# Mutating an antibody against a RelE/ParE family toxin

The target, a type II toxin-antitoxin system RelE/ParE family toxin from Myxococcia, possibly a single domain of it: MNPDAVEFTTSARVELDETLEYIAARNPDAATRLRVAIGATLATLAAPHPRVDGPTARLSTGIPCRQRFVHPVTLYYDRAPGLVLVLHVWHHAREPIAR

The starting antibody Fv, with heavy-chain and light-chain variable domains: VH: QVQLVQSGAEVKKPGSSVKVSCKASGGTLSGGEIGWVRQAPGQGLEWVGSVFPFLGAANYARKFQGRVTITADKSSNIAYMELTSLRFEDTAVYYCARVRNGVDPETGELLGLAMDVWGQGTTVTVSS VL: QSALTQPPSASGSPGQSVTISCTGTYNDIGSGNYVSWYQQHAGKVPKLMIFEVSKRPSGVPDRFSGSKSGNTASLTVSGLQAEDEADYYCSSLDTKTLRFVFGGGTKLTVL

Folding the sequences together gives this model.
Amino acid sequence: MNPDAVEFTTSARVELDETLEYIAARNPDAATRLRVAIGATLATLAAPHPRVDGPTARLSTGIPCRQRFVHPVTLYYDRAPGLVLVLHVWHHAREPIAR
Amino acid sequence: QVQLVQSGAEVKKPGSSVKVSCKASGGTLSGGEIGWVRQAPGQGLEWVGSVFPFLGAANYARKFQGRVTITADKSSNIAYMELTSLRFEDTAVYYCARVRNGVDPETGELLGLAMDVWGQGTTVTVSS
Amino acid sequence: QSALTQPPSASGSPGQSVTISCTGTYNDIGSGNYVSWYQQHAGKVPKLMIFEVSKRPSGVPDRFSGSKSGNTASLTVSGLQAEDEADYYCSSLDTKTLRFVFGGGTKLTVL
Repeated sequence: MNPDAVEFTTSARVELDETLEYIAARNPDAATRLRVAIGATLATLAAPHPRVDGPTARLSTGIPCRQRFVHPVTLYYDRAPGLVLVLHVWHHAREPIAR
Repeated sequence: QVQLVQSGAEVKKPGSSVKVSCKASGGTLSGGEIGWVRQAPGQGLEWVGSVFPFLGAANYARKFQGRVTITADKSSNIAYMELTSLRFEDTAVYYCARVRNGVDPETGELLGLAMDVWGQGTTVTVSS
Repeated sequence: QSALTQPPSASGSPGQSVTISCTGTYNDIGSGNYVSWYQQHAGKVPKLMIFEVSKRPSGVPDRFSGSKSGNTASLTVSGLQAEDEADYYCSSLDTKTLRFVFGGGTKLTVL
């Protein structure tokens, strides 16, 4: 069994990188820990078994998705055969983009 | 590994349209983003736009907004770029390329936003 | 349409170092780390040489290096070899519009 591919939308990648840069300016070690934690979380979501998806959600655009919290951000993602697609990386201090 | 094979050369008249195809082999389009870049004779590279095949969502350079449509057919593993209202200055080689934007499955490291696999190019000539 | 600014040509003798600049704005070079460099030999397709400002794909020799300062990115080719003669393009992502942009290209001549 092969793990699912993990991809980012361009907006999700920019959101991730801007969040990590913001945190790194204040605490580089915290930014490193978050990056590692996000990588580990995505690897868990991509693993063939067991599969543990986060709660369902709906983006403000109406697009259905799933969410997974990795303090202090939420990963909003969707799943297709062989693919985990990260749609947004959202810092909790911002206005919610999903319900 | 993944290879991108494009459709053959086209000769078109001004005001017409062209649709260029880009087929993935050795992998699938659904796992990545596909970009389109053109190069006019003796000129540099110019980004036209891109599509994320799973979502069908496309983004276009401002210059081409309204004249270009970029799509993907996941079932056939083919991406398309259609450019309408062709002008003489649209004469160029059109490349498709895979945009690298994911996670290395072995290391878990984030991959950069870069065009790492390129098609062979499709020459489009606009002449009367 | 906005393009990144590169010198149209650069040259060096075998064994020397050459640096090619790529100047943009805060939104495309200054604000993020999305600079890539592509090598294109005459009649060939572009090849990725550098991504994320300074990283090399597997198979690209370490004499190719990248950096940035402010709104200017740089590609340095050290230990110049005849096979390095090609056109070089920078590229980046404009973080406000989420659109890619390319530089105008630099023809590198090995003397």

The site spans target strands carrying V6, F8 and L85 and a helix carrying T10, R13 and D17. Heavy-chain CDR-H3 pairs its backbone with target V6 and F8, CDR-H2 covers the patch around target L85, and the light chain rests against the helix. Residues are numbered sequentially along each chain, not by an antibody convention.

All structures and binding outcomes here come from computational prediction, not measurement. Each design is compared with the baseline, the best design up to that point.

## Heavy-chain N101V and L111A

In CDR-H3, N101 lies against target F8 and R13 and hydrogen-bonds to both, while the L111 backbone bonds to target R13. Is N101V with L111A a predicted upgrade?

No, a large downgrade. The antibody has no reliable modelled pose. Losing the asparagine's side-chain hydrogen bonds is a plausible cause, but this design cannot separate the two mutations.

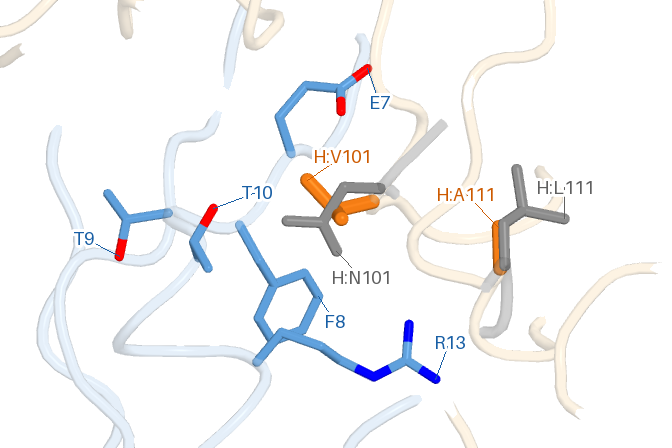
Heavy-chain N101V and L111A near target F8 and R13, with old side chains gray, new ones orange and target residues blue. Throughout, dashed lines are the polar contacts of just the one model drawn; the text follows the consensus of the predictions, so the two can differ.

## Heavy-chain G31D

G31, in CDR-H1, only grazes target E7 and L83. True or false: relative to the baseline, G31D is predicted to favor binding.

True, and it joins the baseline. D31 itself just brushes target L83, but elsewhere heavy-chain P105 now meets target P3, and heavy-chain L110 meets target R35. The benefit may be indirect, since the aspartate's own contacts do not explain it.

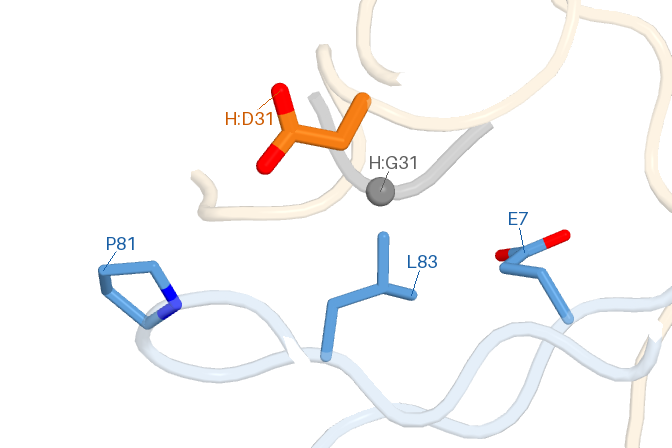
Heavy-chain G31D with target E7, P81 and L83.

## Heavy-chain F54L

In CDR-H2, F54 rests on target D78, A80, L83 and L85. Can you tell whether F54L improves or worsens predicted binding?

It worsens it sharply, and no dependable pose emerges. Leucine is still hydrophobic, so this mostly nonpolar patch probably needs the breadth and flatness of the ring.

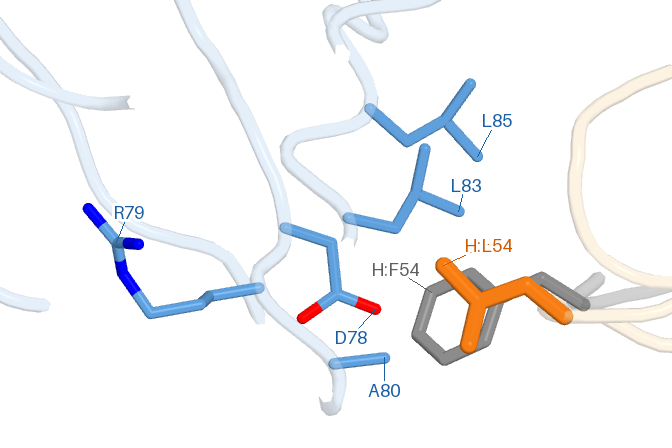
Heavy-chain F54L with target D78, A80, L83 and L85.

## Heavy-chain N101K

N101 in CDR-H3 hydrogen-bonds to target R13 and to the backbone of target F8. How would you classify predicted binding after N101K: increased, decreased or unchanged?

Greatly decreased. The antibody cannot be placed with confidence. Lysine is probably too long to reproduce the amide's bonds, and it would bring a positive charge close to target R13.

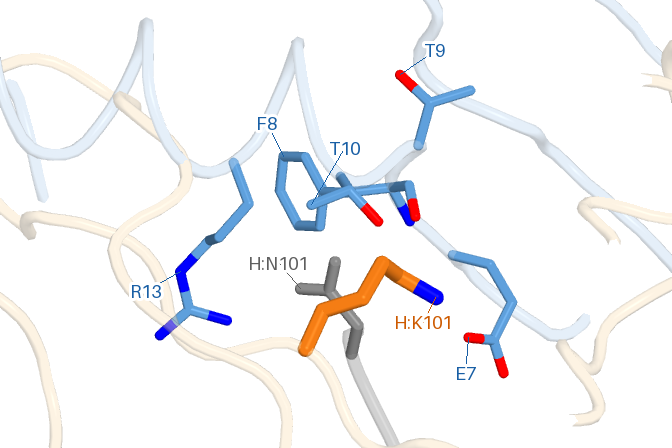
Heavy-chain N101K laid onto the earlier design's pose, with target F8, T9 and R13.

## Heavy-chain G102H and light-chain Y34H

Heavy-chain G102 in CDR-H3 skims target V6, E7, F8 and R13. Light-chain Y34 in CDR-L1 leans on target V14 and D17, hydrogen-bonding to the latter. Is histidine at both positions a predicted upgrade?

No, a steep downgrade, with no convincing pose. Histidine might crowd the paired backbones at 102 or fall short of target D17 at 34, and either mutation or both could be responsible.

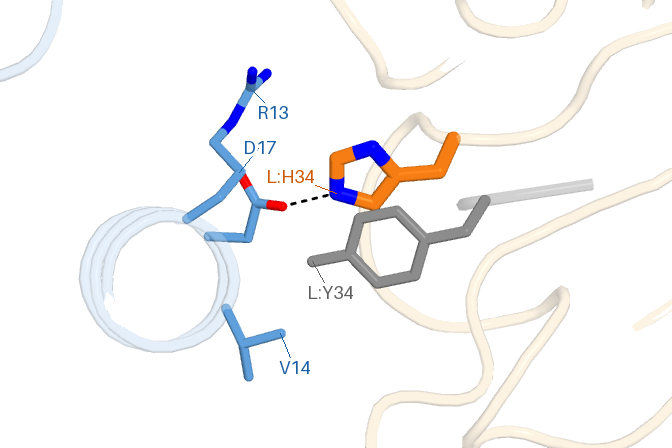
Light-chain Y34H with target R13, V14 and D17.

## Heavy-chain L29F

L29 in CDR-H1 makes no consistent contact with the target. True or false: L29F is expected to favor binding over the baseline.

False; it is expected to disfavor binding. F29 has no lasting contact either, so the interface does not explain the loss. The larger ring may disturb the loop's own packing.

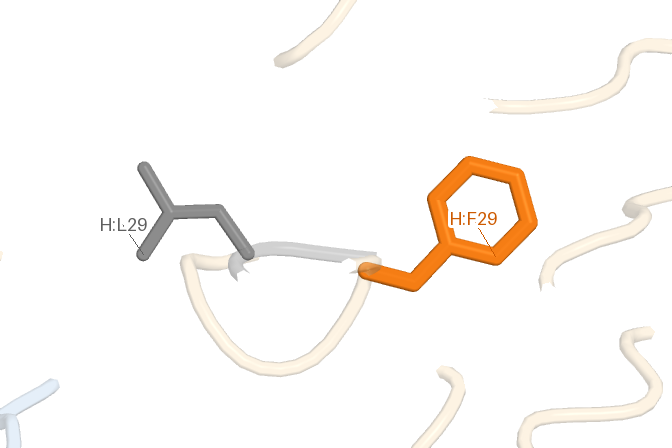
Heavy-chain L29F, with the earlier antibody laid onto the new pose and no target residue close enough to draw.

## Heavy-chain F52W

F52 in CDR-H2 sits against target F8, T9 and L85. Does F52W improve or worsen modelled binding?

It worsens it considerably, leaving the pose uncertain. The space between these target residues is probably too tight for tryptophan's double ring.

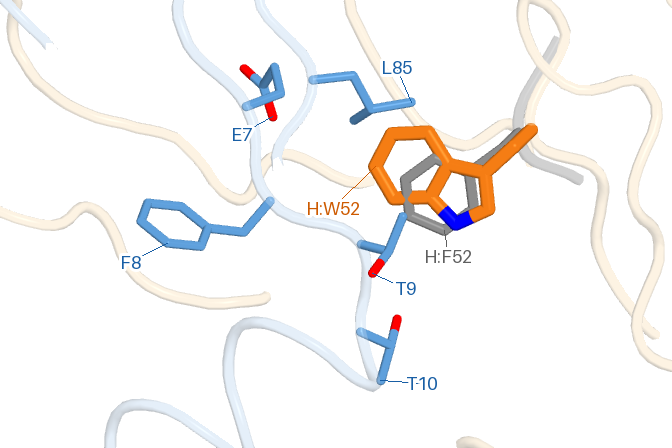
Heavy-chain F52W with target F8, T9 and L85.

## Heavy-chain G112V

G112 in CDR-H3 makes only glancing contact with target R13. Is predicted binding increased, decreased or unchanged by G112V?

Decreased, by a wide margin. No trustworthy complex results. A branched side chain may crowd target R13 or prevent a loop shape that glycine allows.

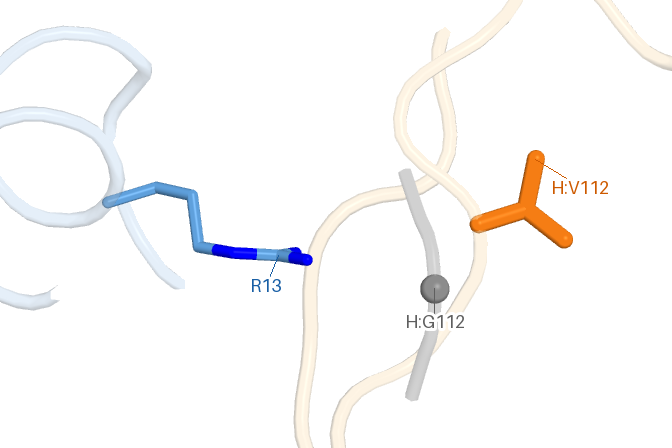
Heavy-chain G112V with target R13.

## Heavy-chain P105V

P105 in CDR-H3 touches P3, near the start of the target chain. Is P105V a predicted upgrade?

Yes, an upgrade, and the baseline now carries it alongside heavy-chain G31D. V105 keeps target P3 and also reaches target V6 and A46. Valine seems to cover this nonpolar patch more fully, perhaps helped by release of proline's backbone constraint.

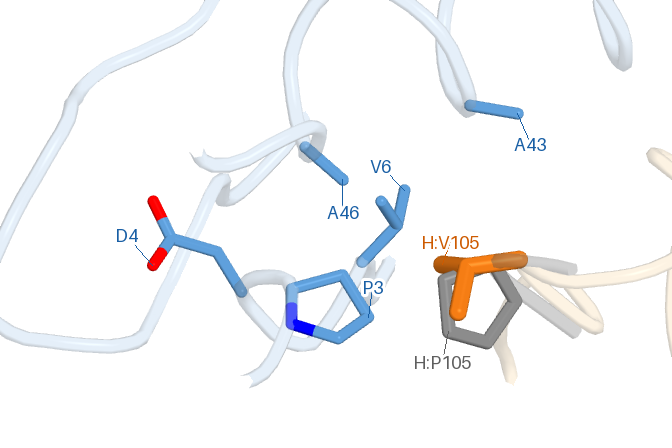
Heavy-chain P105V with target P3, V6 and A46.

## Heavy-chain N101R

In this baseline, N101 of CDR-H3 still packs against and hydrogen-bonds to target F8 and R13. True or false: N101R is predicted to favor binding.

False; it is predicted to disfavor binding strongly. The antibody takes a different pose, with R101 against target V36 and A40. The long, positive side chain probably cannot fit where the small, neutral amide sits.

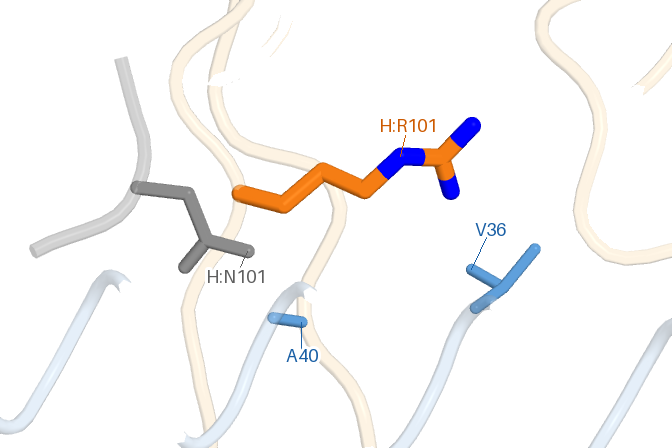
Heavy-chain N101R with target V36 and A40, the earlier antibody laid onto the new pose.

## Heavy-chain V103E and light-chain L98R

Heavy-chain V103 in CDR-H3 pairs its backbone with target V6 and nestles among target V6, F8 and L42. Light-chain L98 in CDR-L3 touches target T10 and S11. Can you tell whether V103E with L98R improves or worsens predicted binding?

The pair worsens it severely, and no reliable pose is found. Burying glutamate among hydrophobic residues is likely costly, though the arginine could also interfere at the helix.

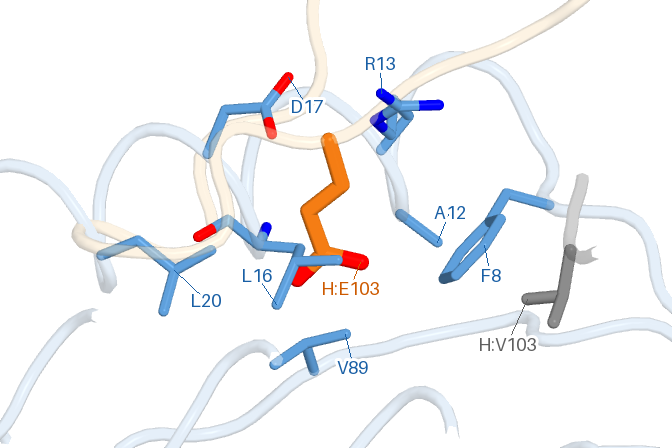
Heavy-chain V103E laid onto the earlier design's pose, with target F8, R13 and L16.

## Heavy-chain S30N

S30 in CDR-H1 lightly brushes target L83. Would you class predicted binding with S30N as increased, decreased or unchanged?

Essentially unchanged, so the baseline keeps serine. N30 touches target L83 just as lightly, suggesting that either small polar residue suits this edge of the interface.

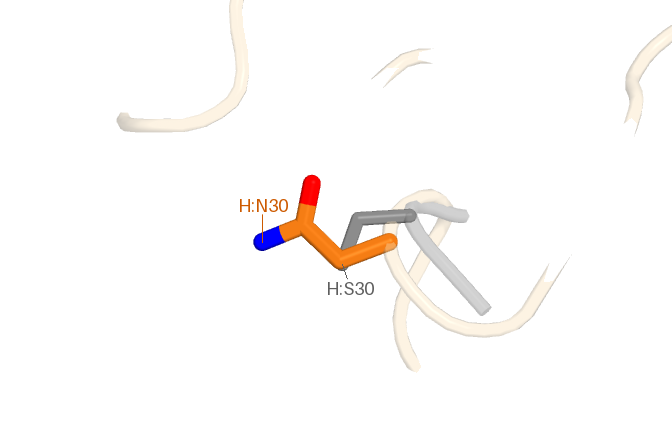
Heavy-chain S30N, with no target residue near enough to draw.

## Heavy-chain L111K

L111 in CDR-H3 hydrogen-bonds to target R13 through its backbone. Is L111K a predicted upgrade?

No, a major downgrade. K111 keeps that bond, but heavy-chain E33 loses its hydrogen bond to target T10, and heavy-chain N101 loses its backbone pairing with target F8. The leucine may support the loop shape on which those contacts depend.

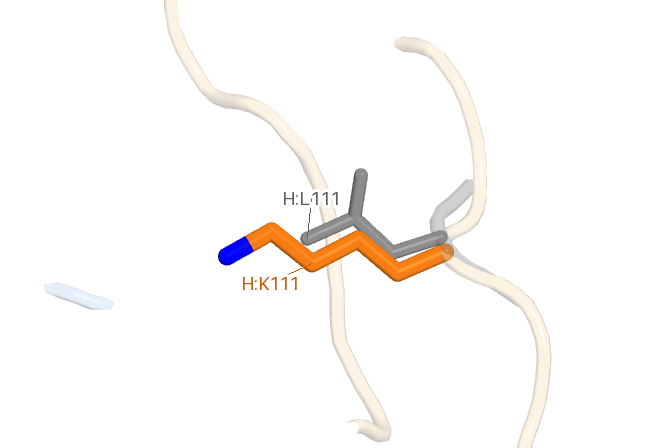
Heavy-chain L111K, with no target residue within drawing range.

## Heavy-chain N101D

The amide of N101 in CDR-H3 bonds to target R13 and the backbone of target F8. True or false: relative to the baseline, N101D is expected to favor binding.

False; predicted binding is far poorer, with no well-defined pose. Aspartate is similar in size and could attract target R13, but its side chain cannot donate a hydrogen bond. Together with the other substitutions here, this suggests a need for a compact, neutral group that both donates and accepts.

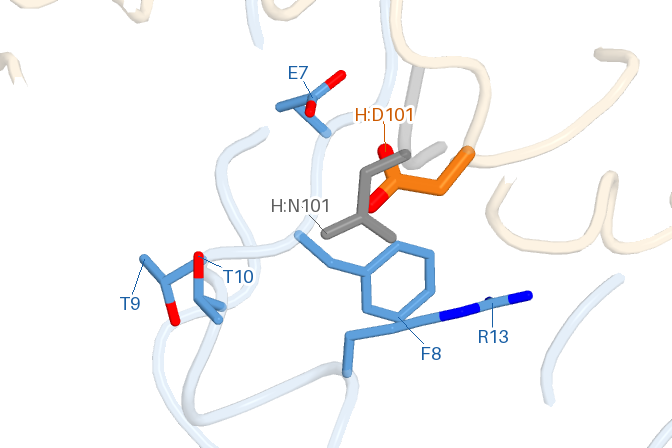
Heavy-chain N101D with target E7, F8 and R13.

## Heavy-chain F52L and light-chain G32L

In the current baseline, heavy-chain F52 of CDR-H2 rests on target T9, while light-chain G32 of CDR-L1 has no regular target contact. Does leucine at both positions improve or worsen predicted binding?

It improves it, and both mutations enter the baseline. Heavy-chain L52 touches target T9 and L85, and light-chain L32 lies along target D17, E18 and E21. Light-chain L98 also gains target V14, while heavy-chain L55 loses target L87. Leucine may fit more easily at 52, and at 32 it may cover the carbon portions of the acidic side chains. Neither mutation is tested alone, so the credit cannot be assigned.

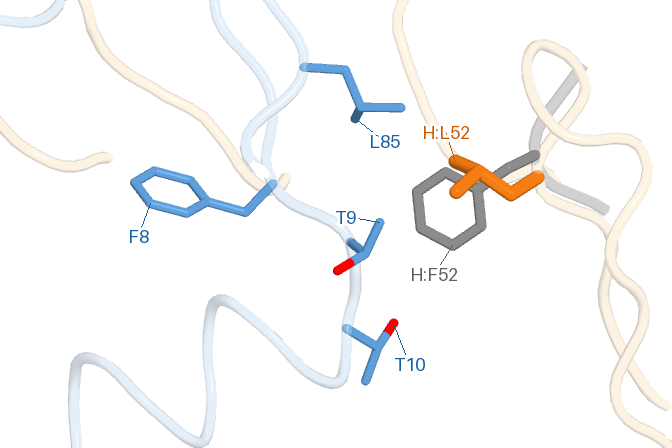
Heavy-chain F52L with target F8, T9, T10 and L85.

## The resulting antibody

The best design carries heavy-chain G31D, F52L and P105V with light-chain G32L. It is predicted to bind far better than the starting antibody, and its interface is modelled with confidence.

Its sequence: VH: QVQLVQSGAEVKKPGSSVKVSCKASGGTLSDGEIGWVRQAPGQGLEWVGSVLPFLGAANYARKFQGRVTITADKSSNIAYMELTSLRFEDTAVYYCARVRNGVDVETGELLGLAMDVWGQGTTVTVSS VL: QSALTQPPSASGSPGQSVTISCTGTYNDIGSLNYVSWYQQHAGKVPKLMIFEVSKRPSGVPDRFSGSKSGNTASLTVSGLQAEDEADYYCSSLDTKTLRFVFGGGTKLTVL

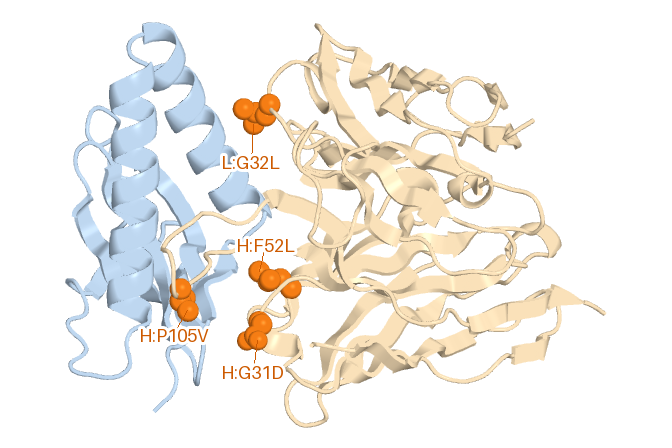
The whole final complex, with the target pale blue, the antibody pale orange and side chains that differ from the start as orange spheres.

## What does this target want from a binder?

The predictions favor a CDR-H3 that pairs its backbone with target V6 and F8. In the heavy chain, that means asparagine at 101 to link target F8 and R13, and nonpolar V103, V105 and L110 to cover the neighboring surface. They also favor keeping heavy-chain L111 and G112, probably for loop shape.

Around target L85, they favor an aromatic ring at heavy-chain 54 and a moderately sized hydrophobic residue at heavy-chain 52. Aspartate is preferred to glycine at heavy-chain 31, for unclear reasons. Along the helix, the best design hydrogen-bonds heavy-chain E33 to target T10 and light-chain Y34 to target D17, with packing from light-chain L32, L93, T95 and L98.

In the heavy chain, the predictions argue against either charge at 101, lysine at 111, leucine at 54 and added bulk at 29, 52 or 112. Heavy-chain N101V, L111A, G102H and V103E and light-chain Y34H and L98R appear only in disfavored pairs, so each calls for caution, although its separate effect is unknown.